Side-chain replacements in an antibody Fv designed against a Streptomyces GAF domain-containing protein

The starting design is an antibody Fv that sits against helices and an adjoining loop of a GAF domain-containing protein from Streptomyces. All structures and binding outcomes here are computed, not measured.

Target sequence: MRLLGRSGDGAAAEDFGFLGLLLAGDRDIAGFVERTIGQVVAYDERRGTDLLRTLDAYFTCGMSPARTKDELHVHVNTVAQRLERVGRLLGEDWQSPARALEIQLALRLHRLSAPPRH

Starting design: VH: QVQLKQSGAELVRPGASVKLSCKASGYTFTTYGINWLKKRPGQGLEWIARINLSLGVIYYNENFKDKATLTAEKSSSNVYMQLSSLTSEDSAVYFCARVESLRGGGNTGALGVWGTGTTVTVSS VL: DIVMTQSQKFMSTSGGDRVSITCKTSQNIDNDVAWFQQKPGQSPKLLIYSASNRYTGVSDRFTGSGSGTEFIFTISYAQSEDLADYFCHQQEDVPPTFGAGTKLELK

Binder residues carry the prefix H: (heavy chain) or L: (light chain), and unprefixed residues belong to the target. Numbering is sequential along each chain, not by an antibody scheme.

The heavy chain covers acidic residues: H:R50 forms a salt bridge with E84, H:Y32 and H:V99 lie against E92, and H:T31 meets D93. The light chain faces arginines, pairing L:D30 with R46 and R47, and L:E92 with R47 and R85. Each variant is made from, and compared with, the best design so far, called the parent sequence.

Variant 1. H:N107V is, in summary, a predicted improvement. The asparagine in CDR-H3 only grazes R88 and L89, whereas valine settles against Y43 and R88, and the H:G109 backbone gains a hydrogen bond to R88. A small nonpolar side chain plausibly suits the tyrosine ring and the aliphatic stem of the arginine. The replacement is carried forward.

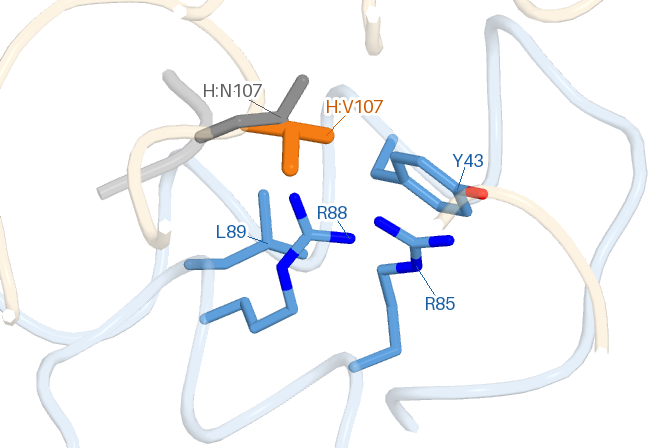
H:N107V beside Y43, R85, R88 and L89, with the old side chain gray, the new one orange and target residues blue. In every panel, a dashed line is a polar contact in that particular model; the description keeps to bonds found in a majority of the models.

Variant 2. H:G33S/L:E92F leaves the Fv a stronger predicted binder. In CDR-H1, where glycine has no stable contact, H:S33 makes a backbone hydrogen bond to target E92. In CDR-L3, phenylalanine trades the glutamate's salt bridges with R47 and R85 for packing against them, as aromatic rings often do with arginine. The hydrogen bond to Y43 goes, the backbone bond to R85 stays, and L:D93 gains a salt bridge with R85. Neither replacement can be credited alone, and both enter the parent sequence.

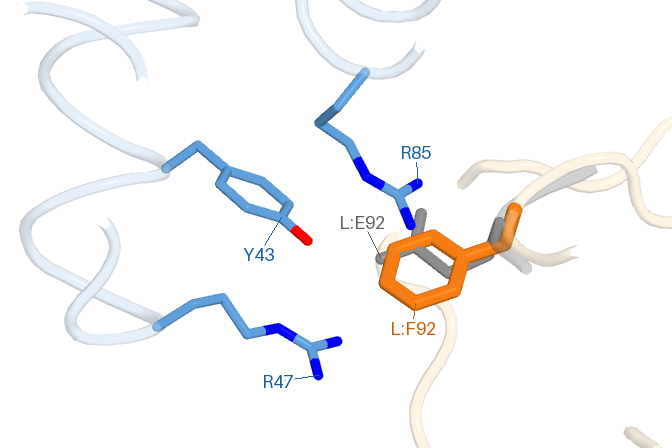
L:E92F with Y43, R47 and R85, the old binder overlaid on the new pose.

Variant 3. L:F92W is annotated as affinity-reducing in the prediction. Tryptophan keeps both contacts with R85 but leans on Y43 instead of R47, and L:N28 loses its hydrogen bonds to R47. The larger ring may disturb the arrangement around that arginine. Phenylalanine is retained.

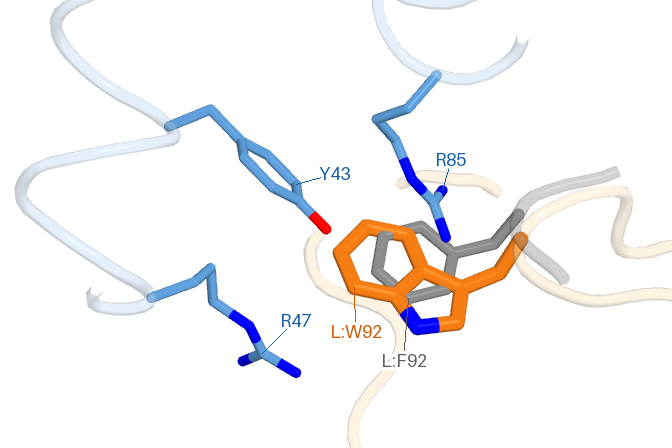
L:F92W with Y43, R47 and R85.

Variant 4. Following H:G109W, predicted affinity decreases sharply relative to the parent sequence. Tryptophan in this CDR-H3 position presses against G87 and R88, but the backbone hydrogen bond to R88 disappears, as does the packing of L:Q91 against R88 and L:F92 against R85. The bulk probably displaces neighbouring contacts, and glycine is kept.

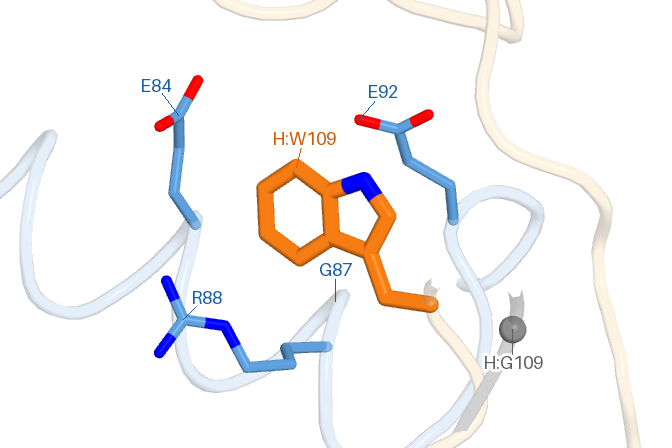
H:G109W with E84, G87, R88 and E92.

Variant 5. Against the parent sequence, L:D93N likely ties on predicted binding. The salt bridge from this CDR-L3 residue to R85 becomes a hydrogen bond, suggesting that a neutral polar partner is enough here. The replacement is not adopted.

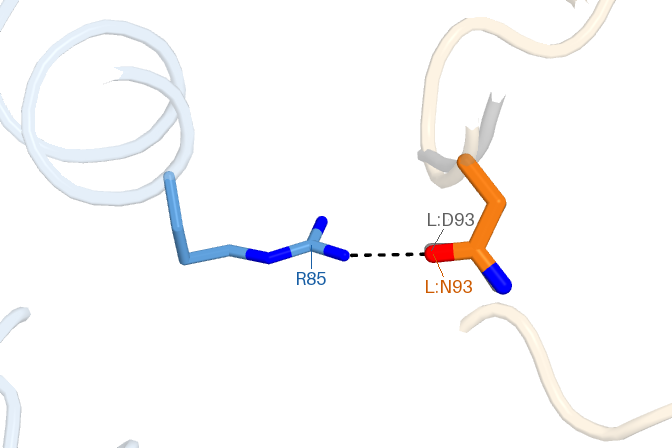
L:D93N with R85.

Variant 6. Introduced into the parent sequence, H:T108D/L:D30Y produces a large loss in predicted binding. In the parent, H:T108 of CDR-H3 lightly brushes R88 and L89, while L:D30 of CDR-L1 pairs with R46 and R47. The variant cannot be placed reliably on the target, so its contacts are unknown. Removing the acid from the arginine pair is a plausible cost, but the two effects cannot be separated. Both replacements are discarded.

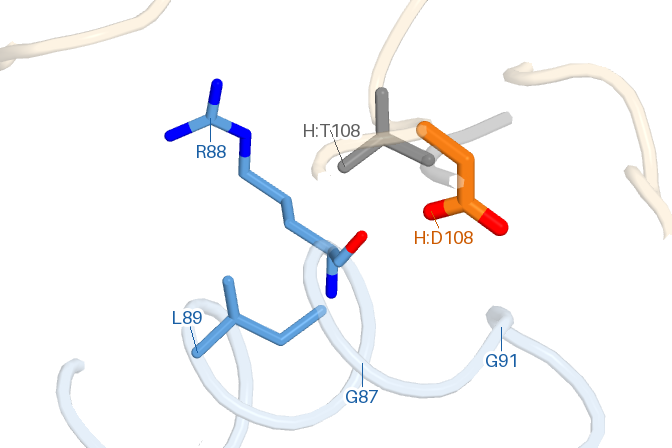
H:T108D with G87, R88, L89 and G91.

Variant 7. H:Y32D amounts to a large predicted setback. The CDR-H1 tyrosine rests against E92 in the target loop, and with aspartate no dependable binding geometry emerges. Loss of the ring and a new negative charge near E92 and D93 may both contribute. Tyrosine stays.

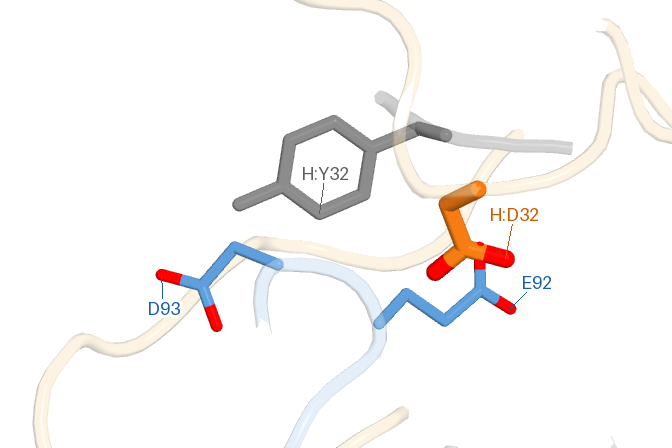
H:Y32D with E92 and D93, the variant overlaid on the earlier design's pose.

Variant 8. H:T108I/L:F92L leaves the Fv a much weaker predicted binder. Isoleucine, like threonine, makes only glancing contact. Leucine lies against Y43, R85, R88 and L89 and adds a backbone hydrogen bond to R88, but gives up the phenylalanine's contact with R47. The L:D32 salt bridge and H:G109 hydrogen bond to R88 are also lost. These losses may outweigh the broader packing, although neither replacement can be blamed alone. The parent sequence stands.

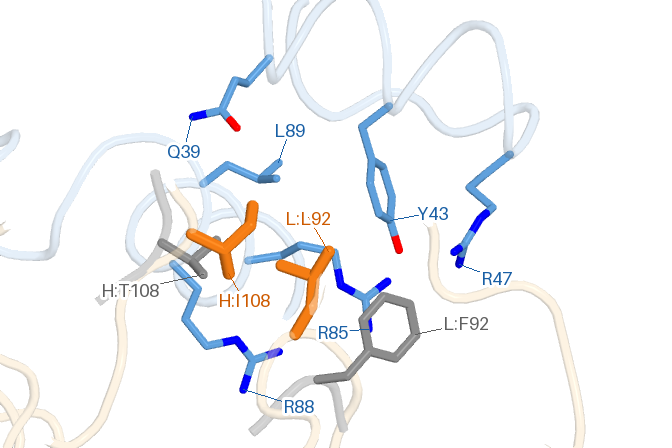
L:F92L and H:T108I with Q39, Y43, R47, R85, R88 and L89.

Variant 9. With H:R50T, computed affinity falls far below that of the parent sequence. The CDR-H2 arginine forms a salt bridge with E84, which the short, neutral threonine scarcely reaches. H:S33 picks up a hydrogen bond to E84 while losing its backbone bond to E92. The charge pair appears to help position the heavy chain, and arginine is retained.

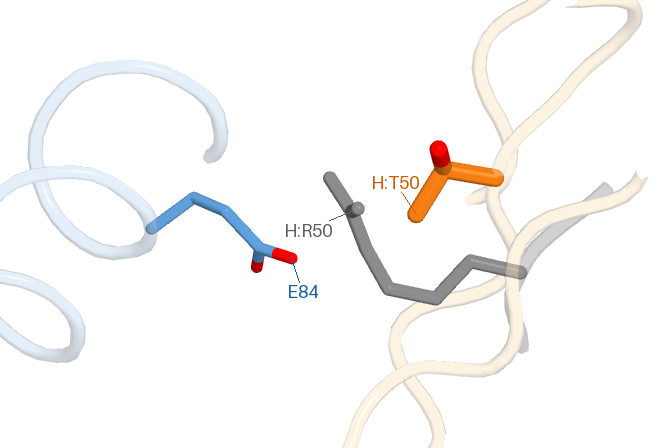
H:R50T with E84.

Variant 10. H:Y59R likely ties with the parent sequence on modelled binding. Tyrosine's packing against E84 gives way to a salt bridge, while H:N52, also in CDR-H2, loses its hydrogen bond to that glutamate. With H:R50 already paired to E84, a second arginine may merely exchange one interaction for another. It is not carried forward.

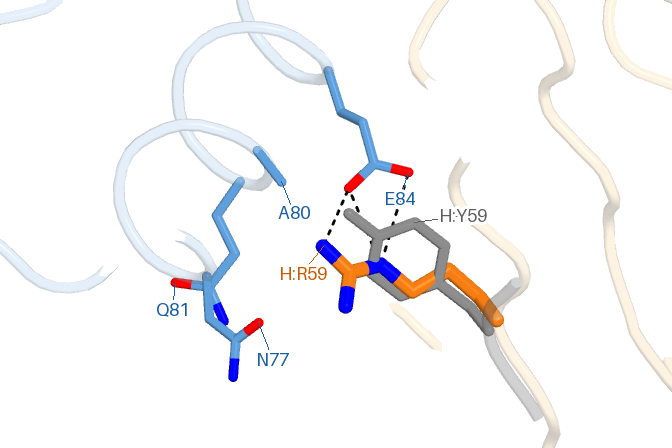
H:Y59R with N77, A80, Q81 and E84.

Variant 11. Placed in the parent sequence, L:D30P produces a large loss in computed binding. The salt bridges to R46 and R47 vanish, proline makes no lasting contact, and L:N28 loses its hydrogen bonds to R47. Besides removing the charge, proline may constrain the CDR-L1 backbone unfavorably. The variant is set aside.

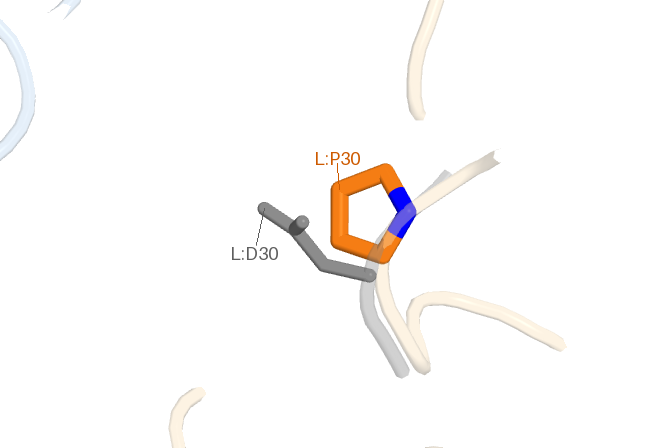
L:D30P, the old binder overlaid on the new pose, with no target residue near enough to draw.

Variant 12. H:G105K is annotated as affinity-neutral in the prediction. This CDR-H3 glycine has no persistent contact, and lysine only skims Q39, although the H:G106 backbone gains a hydrogen bond to that residue. The position seems peripheral enough to accept a long side chain without benefit. The parent sequence is unchanged.

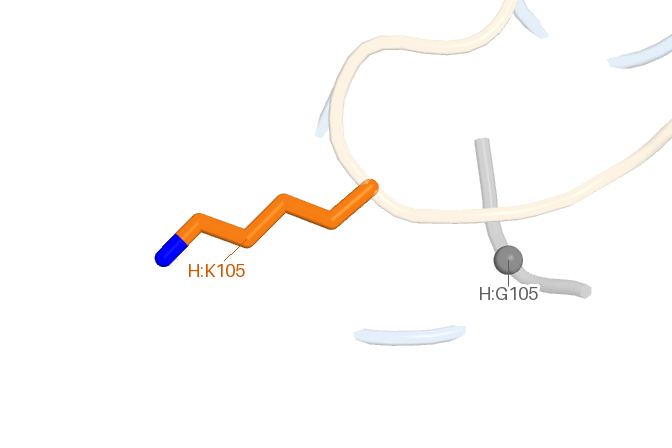
H:G105K, the old binder overlaid on the new pose, with no target residue near enough to draw.

Variant 13. After L:D30E, predicted affinity decreases relative to the parent sequence. Glutamate keeps the salt bridge with R46 but not with R47. L:N28 also loses its hydrogen bonds to R47, and L:F92 its packing against R85. Since the charge is the same, the extra methylene probably fits the arginine pair less well. Aspartate is kept.

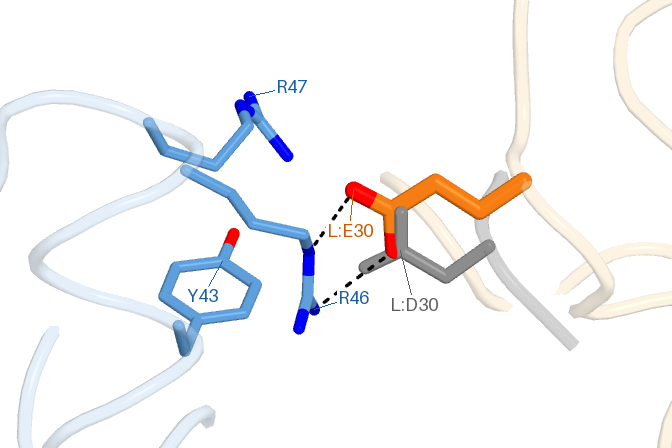
L:D30E with Y43, R46 and R47.

Variant 14. Compared with the parent sequence, H:S54G is expected to bind about equally well. The CDR-H2 serine hydrogen-bonds to Q95, with which glycine has only marginal contact. That bond to the target loop apparently contributes little. The replacement is not adopted.

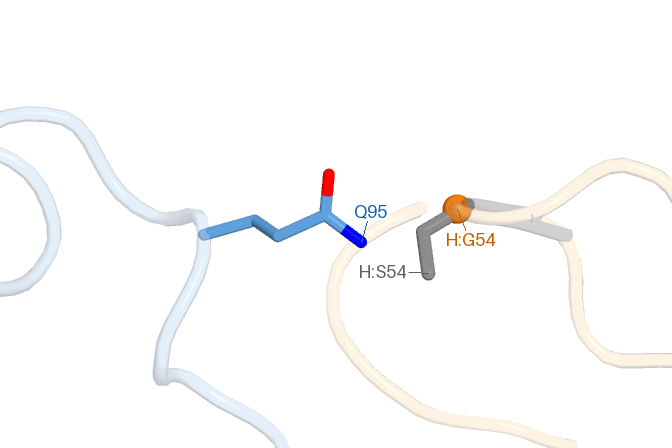
H:S54G with Q95.

The best design overall is variant 2, which carries H:G33S/H:N107V/L:E92F. It is predicted to bind far better than the starting design, and its interface is modelled with confidence.

Final design: VH: QVQLKQSGAELVRPGASVKLSCKASGYTFTTYSINWLKKRPGQGLEWIARINLSLGVIYYNENFKDKATLTAEKSSSNVYMQLSSLTSEDSAVYFCARVESLRGGGVTGALGVWGTGTTVTVSS VL: DIVMTQSQKFMSTSGGDRVSITCKTSQNIDNDVAWFQQKPGQSPKLLIYSASNRYTGVSDRFTGSGSGTEFIFTISYAQSEDLADYFCHQQFDVPPTFGAGTKLELK

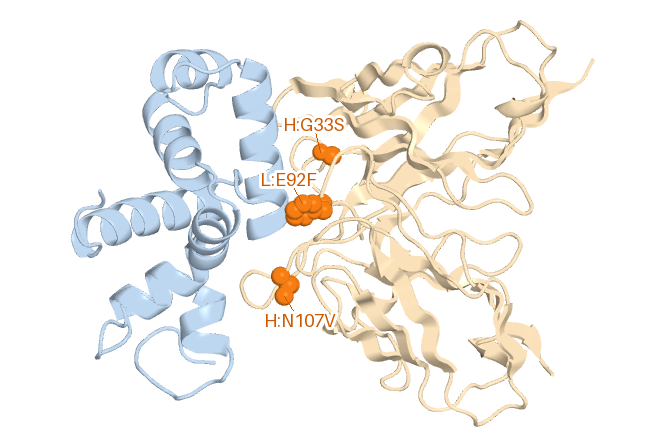
The whole final complex, with the target pale blue, the binder pale orange and side chains that differ from the start as orange spheres.

The predictions favor a binder that serves both the target's arginines (R46, R47, R85 and R88) and its acidic residues (E84, E92 and D93). On the basic side, they favor a short acid at L:D30 that reaches both R46 and R47, a small nonpolar residue at H:V107, and glycine over a bulky ring at H:G109. Phenylalanine at L:F92 is preferred to tryptophan, although its gain over glutamate is seen only together with H:S33. On the acidic side, they favor the positive charge of H:R50 opposite E84 and the aromatic ring of H:Y32 against E92. H:S54, H:Y59, H:G105 and L:D93 each tolerate the one replacement tried, without predicted gain.

The predictions disfavor an acid at H:Y32, a short neutral residue at H:R50, and proline or even glutamate at L:D30. Several variants with weaker predicted binding also lose hydrogen bonding between L:N28 and R47, so added packing appears to be a poor trade when it disturbs the polar contacts around the arginines.